# Designing a minibinder against a phosphohydrolase

The target is a phosphohydrolase from unclassified Caudoviricetes.

Target sequence: MIDPKLITWVPEDWGEGKKYQPSQQAALCFRLALEIHAGEKYGNAPFSYHVRDVGEAVFSMVEKALPRDASFFLKALGYIHDAVEHHWECQTYLREMGVHPDLIDYANILGGKPYEGQMVMLKRRPVTRIVKVADSSRNLNASIETGEFGRIKKYSSNIEILTSGFRNKIEFLTEEL

Starting binder: MEGLSYDERVKFFKEEGKKLKDPEKRELFLKVLRLLVEPIGGDPEEIFKFLYSLLKRFKEEEK

Modelled complex:
């Protein structure tokens, strides 16, 4: 278990006995993502399968190393990481439904249109770095179904940028750049 | 792949990846293998399922 002092981004009102209950927030984010993305497709499958995959992948990546409350924060973010990009108006809805404001802010950062240097910018913060690695990994996996060599190259490049230069997993999960 | 240890499966994919004829696909496959099995972690079964699918796709494209 990583020293909790190194986990600087967990909100103080997030946790057991706090205003925002971590597992309940993750469940809420999943439910709302299903609603927000209703009818959307990701390849041949409902888009909801992609948001589920990313949330589960994030959790699997971190649950053995990070405190459980922190792991659920990242899982929740994985579920809603594309919500704002696809439906920018949903920010008010997410807030009204009780999603933690920090989750909405991170989803905004993750959900922007592609731009030069984006992976380098997302790499700077552990939260966006971790979720984007998981997202890119799931997109890389899906690119085999489409057979698009360019997408395989794109997502592997994203992962390479996001993961390079860290000495170990602890540094990857905790170091702010 | 069933019955192989984690390290044995990594070695299998490394050896099979080296056999790819197209240099660009070979380099990409070996890079992806390194990135997925190195420090970021994840579910080993998902990683190996993915690598198998990628290898199979690249081999089919060489025919």
């Amino acid at each position: 278990m990583i020293d909790p002092k190194l986990i600087t981004w967990v909100p103080e009102d997030w946790g057991e006995g706090k205003k925002y209950q971590p597992s309940q927030q993750a469940a809420l984010c999943f439910r709302l993502a299903l609603e927000i993305h209703a009818g959307e497709k990701y390849g041949n499958a409902p888009f909801s399968y992609h948001v589920r995959d990313v949330g589960e992948a994030v959790f699997s990546m971190v649950e053995k190393a990070l405190p459980r409350d922190a792991s659920f924060f990242l899982k929740a973010l994985g579920y809603i990481h594309d919500a704002v990009e696809h439906h920018w108006e949903c920010q008010t809805y997410l807030r009204e439904m009780g999603v933690h404001p920090d989750l909405i802010d991170y989803a905004n950062i993750l959900g922007g249109k592609p731009y030069e240097g984006q992976m380098v910018m997302l790499k700077r913060r552990p939260v966006t770095r971790i979720v984007k690695v998981a997202d890119s990994s799931r997109n890389l996996n899906a690119s085999i179904e489409t057979g698009e060599f360019g997408r395989i190259k794109k997502y592997s490049s994203n992962i390479e940028i996001l993961t390079s230069g860290f000495r170990n997993k602890i540094e990857f999960l905790t170091e702010e750049l | 792949m069933e019955g192989l240890s984690y390290d044995e499966r990594v070695k299998f994919f490394k050896e099979e990846g080296k056999k790819l004829k197209d240099p660009e696909k070979r380099e990409l496959f070996l890079k992806v293998l390194r990135l997925l099995v190195e420090p970021i972690g994840g579910d080993p079964e998902e990683i190996f399922k993915f690598l198998y699918s990628l290898l199979k796709r690249f081999k089919e494209e060489e025919k």

Every structure and binding outcome here is predicted by computation rather than measured.

## Step 1: p.Ile40Arg and p.Glu61Lys

Binder Ile40, in helix 2, rests against target Val133, Thr163 and Phe172, while Glu61, in helix 3, grazes target Gly147. Predicted binding is reduced, so the starting design stays. The mutant cannot be placed reliably on the target. Arginine may suit that largely nonpolar patch poorly, but the mutations' effects cannot be separated.

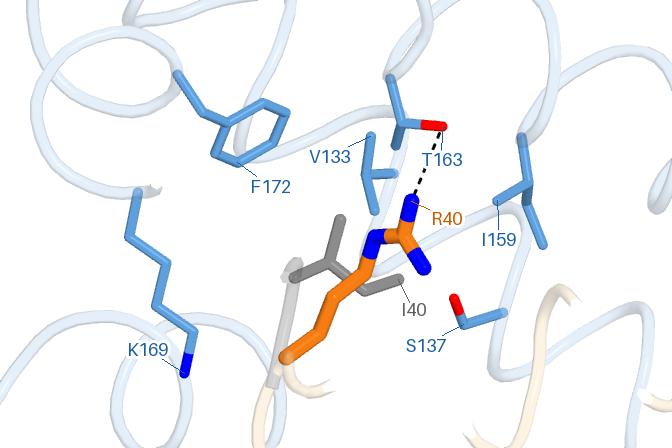
p.Ile40Arg (old side chain gray, new orange) with target residues in blue, including Val133, Thr163 and Phe172. The close-ups each come from a single predicted structure, whose polar contacts are dashed; the text counts only contacts that most of the models share.

## Step 2: p.Pro39Tyr

Binder Pro39, in helix 2, only brushes target Lys169. With tyrosine, predicted binding is improved, giving a new best design so far. The ring lies against target Thr163 and Phe172, and other contacts shift, with binder Ile40 trading target Val133 and Thr163 for Ser137. The added surface probably helps, and removing proline may also favor the helix.

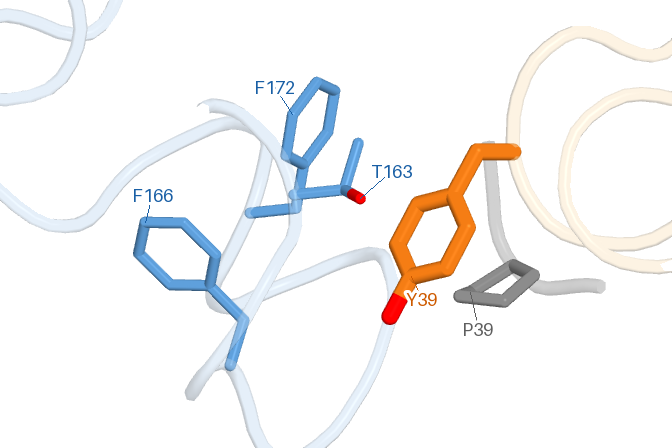
p.Pro39Tyr with target Thr163, Phe166 and Phe172.

## Step 3: p.Phe58Tyr

In helix 3, binder Phe58 meets target Phe149. Adding a hydroxyl reduces predicted binding, and phenylalanine stays. The rings still touch, although binder Arg57 loses its hydrogen bond to the backbone of target Ile144. A hydroxyl may be costly to shield from water here.

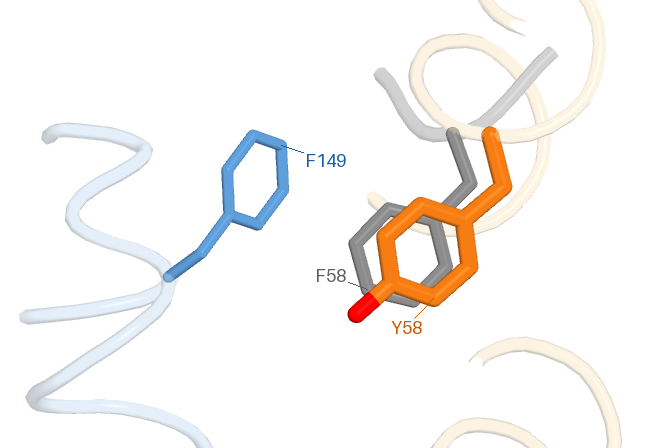
p.Phe58Tyr beside target Phe149.

## Step 4: p.Gly42Leu

Gly42, in a binder loop, makes slight contact with target Ser60. Predicted binding is essentially unchanged, and the mutation is dropped. Leucine only skims target Arg138 and Asn141, while binder Tyr39 and Arg57 lose contacts. It apparently buries too little surface to help.

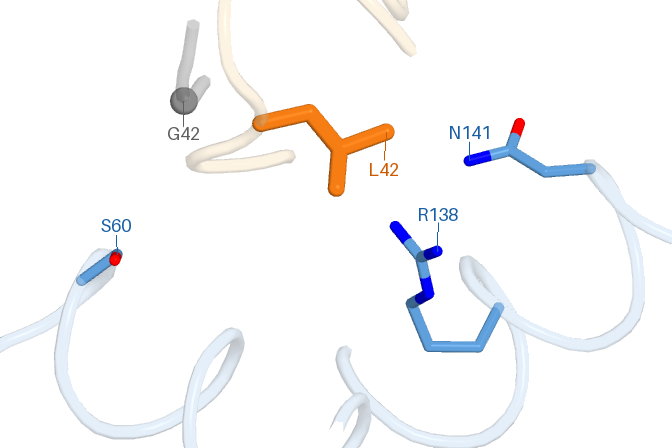
p.Gly42Leu with target Ser60, Arg138 and Asn141.

## Step 5: p.Phe50Lys

Binder Phe50, in helix 3, lies against target Asn141 and Glu145. Lysine leaves predicted binding about the same and is not kept. It still meets Asn141 but brings its positive charge near that of target Arg138. This polar patch seems not to require a ring.

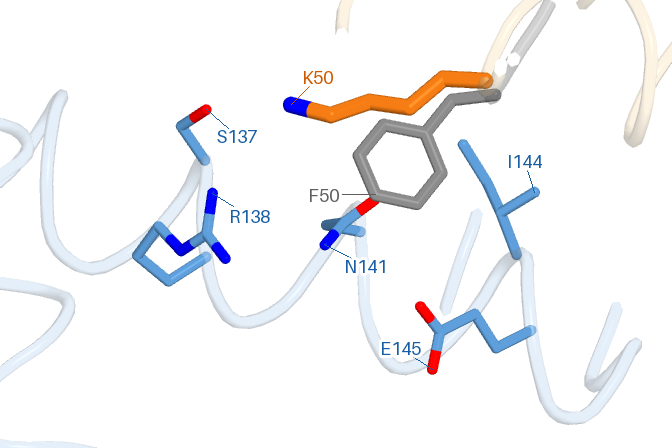
p.Phe50Lys with target Arg138, Asn141 and Glu145.

## Step 6: p.Phe58Trp

This mutation enlarges the binder ring facing target Phe149. Predicted binding is roughly unchanged, so Phe58 remains. Tryptophan keeps the same partner and finds no other, suggesting that extra size is tolerated but unrewarded.

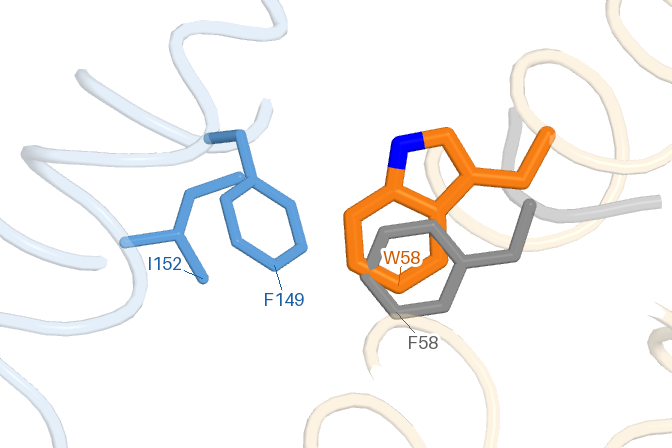
p.Phe58Trp with target Phe149 and Ile152.

## Step 7: p.Lys49Arg and p.Phe50Tyr

In binder helix 3, Lys49 has no consistent partner, and Phe50 touches target Asn141 and Glu145. Together the mutations improve predicted binding, and both are carried forward. Arg49 forms a salt bridge with target Glu145, while Tyr50 hydrogen-bonds to that glutamate and adds contact with target Ile144. These gains plausibly outweigh contacts lost by binder Tyr39 and Arg57, though neither mutation can be credited alone.

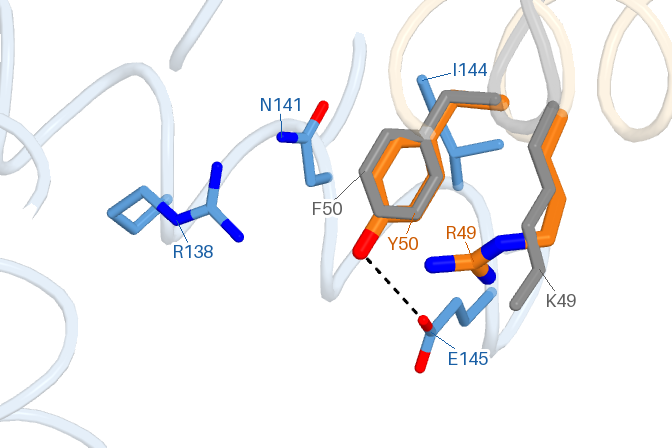
p.Lys49Arg and p.Phe50Tyr with target Asn141, Ile144 and Glu145.

## Step 8: p.Leu28Phe and p.Leu54Glu

Binder Leu28, in helix 2, nestles among target Phe149, Ile152 and Lys153; Leu54, in helix 3, touches target Ile144. Predicted binding is greatly reduced, and the pair is discarded. No dependable bound arrangement emerges. The bulkier ring, a charge beside nonpolar Ile144, or both could be responsible.

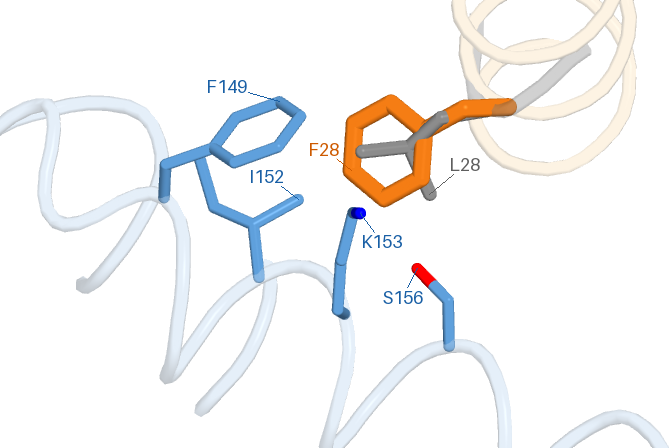
p.Leu28Phe with target Phe149, Ile152 and Lys153.

## Step 9: p.Glu24Arg and p.Ser53Gly

Binder Glu24, in helix 2, touches target Phe149 and forms a salt bridge with target Lys153. Binder Ser53, in helix 3, scarcely reaches target Ile144. A large reduction in predicted binding follows, and neither mutation is kept. Arg24 finds no lasting partner, and Gly53 still only grazes Ile144. Reversing the charge near a lysine and loosening a helix with glycine are both plausible causes.

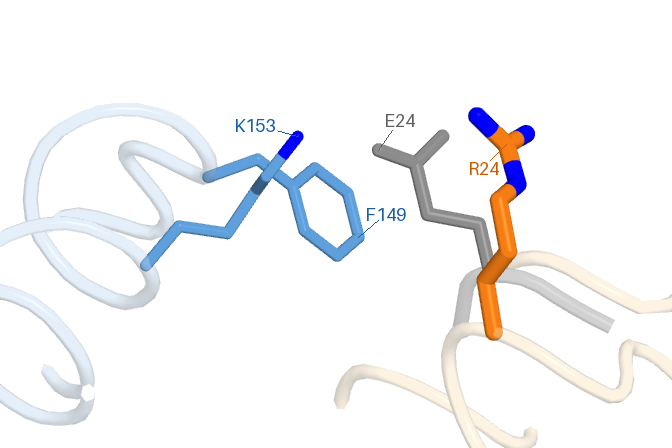
p.Glu24Arg with target Phe149 and Lys153.

## Step 10: p.Ser53Ile

Binder Ser53, in marginal contact with target Ile144, now becomes a branched hydrocarbon. Predicted binding is improved, and Ile53 joins the best design so far. It settles against Ile144, and binder Arg57 regains hydrogen bonds to the backbone of target Ile144 and Glu145. Better cover for the target's hydrophobic side chain is the likely benefit.

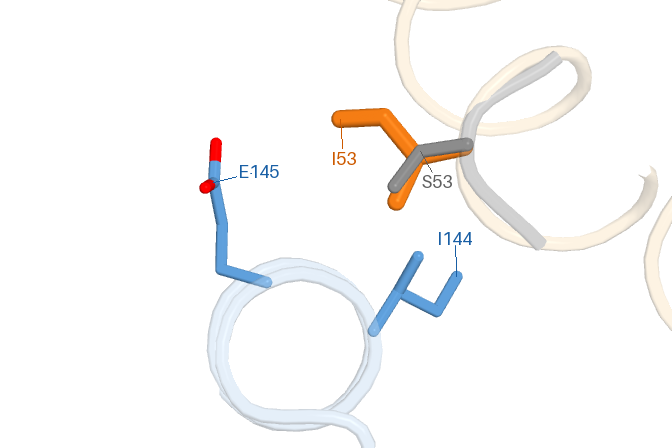
p.Ser53Ile with target Ile144 and Glu145.

## Step 11: p.Tyr39Phe

Binder Tyr39 currently contacts target Thr163 and Phe172. Removing its hydroxyl leaves predicted binding effectively unchanged, and tyrosine stays. Phenylalanine keeps both contacts, suggesting that the hydroxyl contributes little in this design.

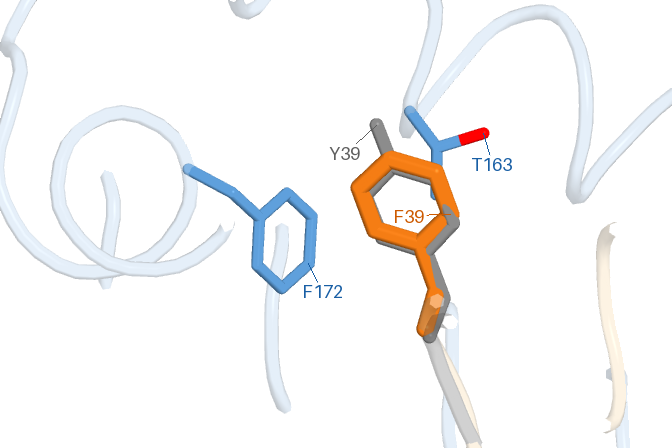
p.Tyr39Phe with target Thr163 and Phe172.

## Step 12: p.Arg57Phe

Binder Arg57, in helix 3, hydrogen-bonds to the backbone of target Ile144 and Glu145 and leans on the target loop at Gly147. Predicted binding is reduced, so arginine remains. Phenylalanine keeps only the Gly147 contact. A rigid, bulky ring may be a poor match for this exposed polar backbone.

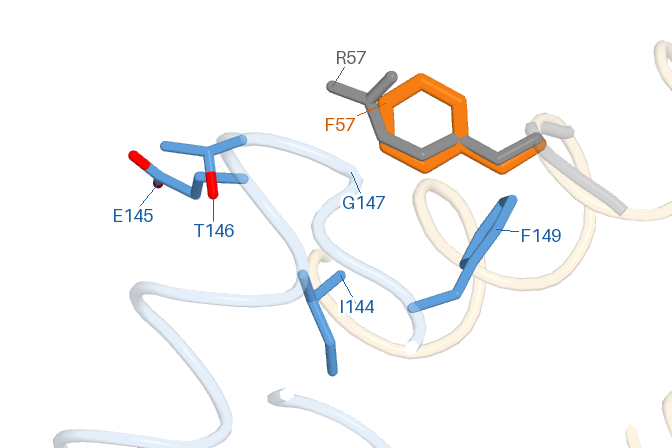
p.Arg57Phe with target Ile144, Glu145 and Gly147.

## Step 13: p.Leu28Phe

Binder Leu28, which contacts target Phe149, Ile152 and Lys153, is now mutated alone. Predicted binding is sharply reduced, and leucine stays. The ring keeps those partners and adds target Ser156, but binder Glu24 leaves target Phe149 and binder Lys31 loses its salt bridge with target Glu160. The bulk probably displaces helix 2. This mutation could account for step 8, leaving the effect of p.Leu54Glu unknown.

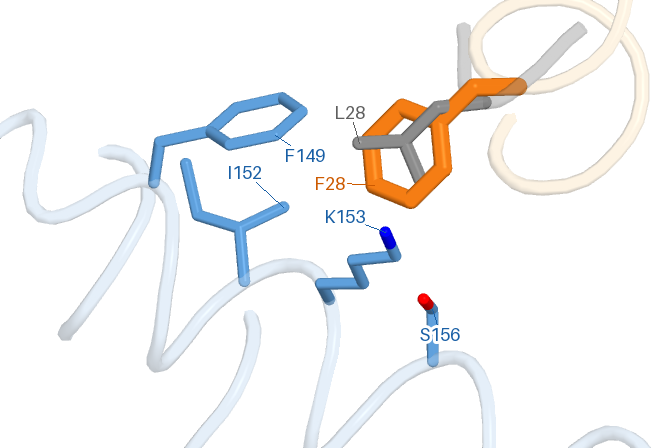
p.Leu28Phe with target Phe149, Ile152, Lys153 and Ser156.

## Step 14: p.Leu35Ser

Binder Leu35, in helix 2, lies across target Ser156 and Ile159. Serine reduces predicted binding and is discarded. Only the Ile159 contact survives, and the small polar side chain presumably covers this surface less well.

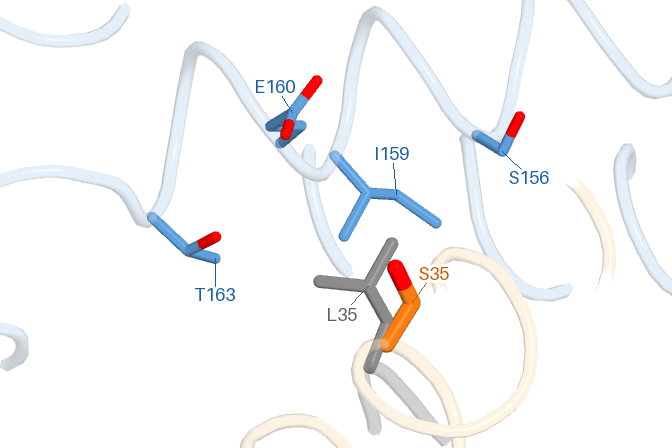
p.Leu35Ser with target Ser156 and Ile159.

## Step 15: p.Arg57Tyr

Tyrosine replaces the binder arginine that engages target Ile144, Glu145 and Gly147. The result is reduced predicted binding, and Arg57 stays. Tyrosine hydrogen-bonds to the Gly147 backbone instead and reaches target Phe149, which loses contact with binder Glu24. Again, a ring seems to fit awkwardly here despite new contacts.

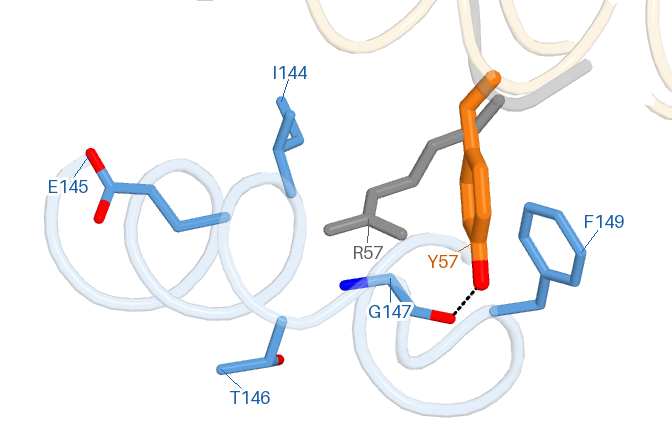
p.Arg57Tyr with target Ile144, Glu145, Gly147 and Phe149.

## Step 16: p.Lys31Tyr

Binder Lys31, in helix 2, forms a salt bridge with target Glu160. Predicted binding is greatly reduced, so lysine is retained. Tyrosine touches Glu160 and hydrogen-bonds to its backbone but cannot complement its charge. Binder Glu24 and Leu28 also lose target Phe149, which binder Glu61 now meets. The charge pair may help seat helix 2.

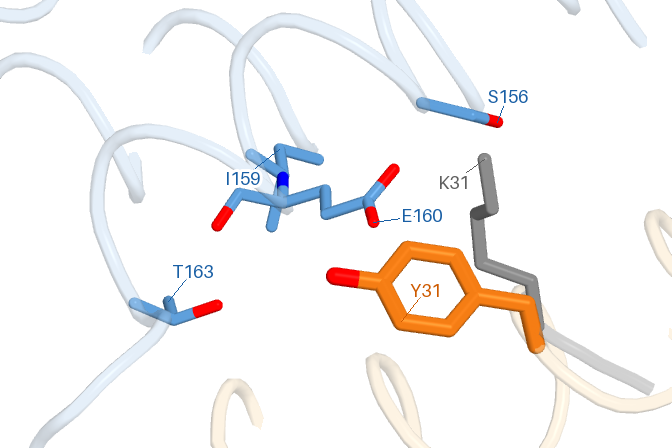
p.Lys31Tyr with target Ser156 and Glu160.

## Step 17: p.Leu36His

Binder Leu36, in helix 2, lightly touches target Leu140 and Asn141. Histidine improves predicted binding and enters the best design so far. It hydrogen-bonds to Asn141, probably giving that polar amide a better partner than a loosely fitting hydrocarbon.

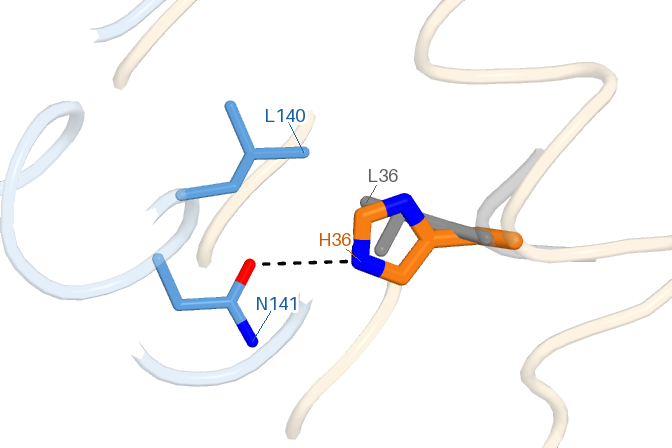
p.Leu36His with target Leu140 and Asn141.

## Step 18: p.Arg57Asp

Binder Arg57 still bonds to the backbone of target Ile144 and Glu145 and rests on Gly147. With aspartate, predicted binding is about unchanged, and the mutation is not adopted. The short acid lacks those hydrogen bonds and merely brushes Ile144 and Gly147. The bonds therefore look dispensable, at least with binder His36 present, and their loss alone may not explain the aromatic results.

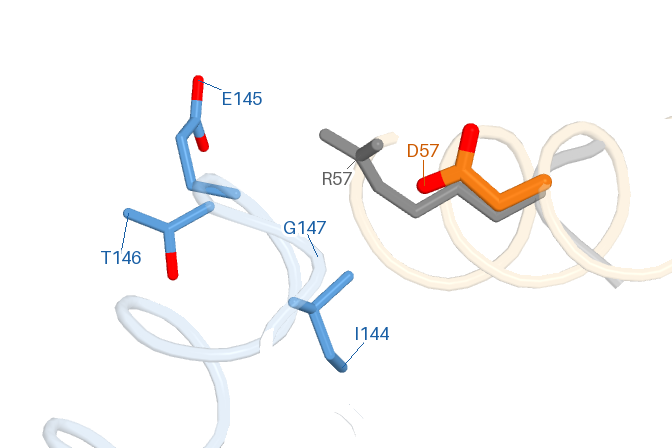
p.Arg57Asp with target Ile144, Glu145 and Gly147.

## Step 19: p.Lys31Tyr

This mutation recurs in the His36 binder, where Lys31 touches target Ser156 and pairs with target Glu160. Predicted binding is again greatly reduced, and lysine stays. Tyrosine bonds to the Glu160 backbone as before, but the salt bridges from both binder Lys31 and Arg34 vanish, and binder Leu35 and Tyr39 lose contacts. The repeat supports the inference that Glu160 needs a positive partner.

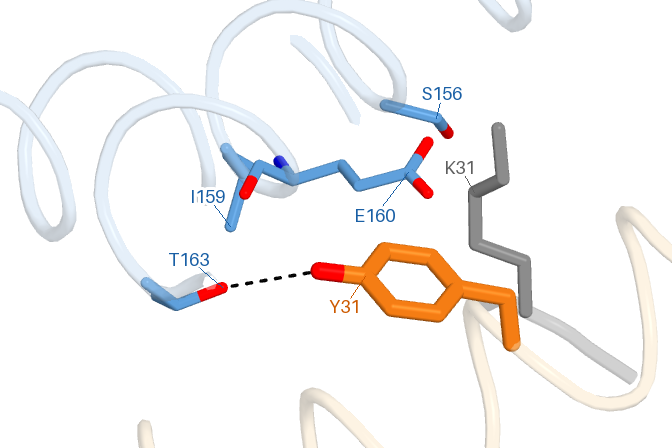
p.Lys31Tyr with target Ser156, Ile159, Glu160 and Thr163.

## The final design

The best design overall carries p.Leu36His, p.Pro39Tyr, p.Lys49Arg, p.Phe50Tyr and p.Ser53Ile. Its predicted binding is greatly improved over the start, and its interface is modelled with confidence.

Final binder: MEGLSYDERVKFFKEEGKKLKDPEKRELFLKVLRLHVEYIGGDPEEIFRYLYILLKRFKEEEK

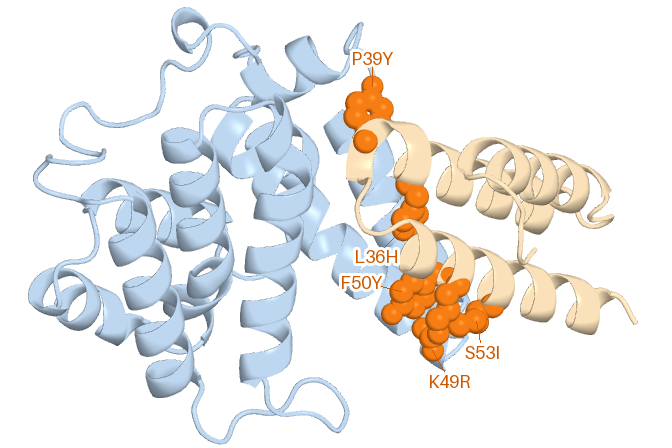
The final complex, with the target pale blue, the binder pale orange and the mutated side chains as orange spheres.

## What this target wants

Along binder helix 2, the predictions favor leucine at 28, against target Phe149 and Ile152, and at 35, against target Ser156 and Ile159. They also favor lysine at 31 for target Glu160, a hydrogen-bonding histidine at 36 for target Asn141, and an aromatic ring at 39 for target Thr163 and Phe172. Binder Glu24 complements target Lys153, though it is never tested alone.

Along binder helix 3, they favor hydrophobic cover for target Ile144, supplied by Ile53 alongside Leu54, and phenylalanine or tryptophan at 58 for target Phe149. Binder Arg49 and Tyr50 are favored as a pair around target Glu145.

In the binder, the predictions argue most strongly against phenylalanine at 28 and tyrosine at 31, and also against serine at 35, aromatic rings at 57 and tyrosine at 58. Charges at 40 or 54, charge reversal at 24 or 61, and glycine at 53 are suspect, but only on the evidence of paired mutations.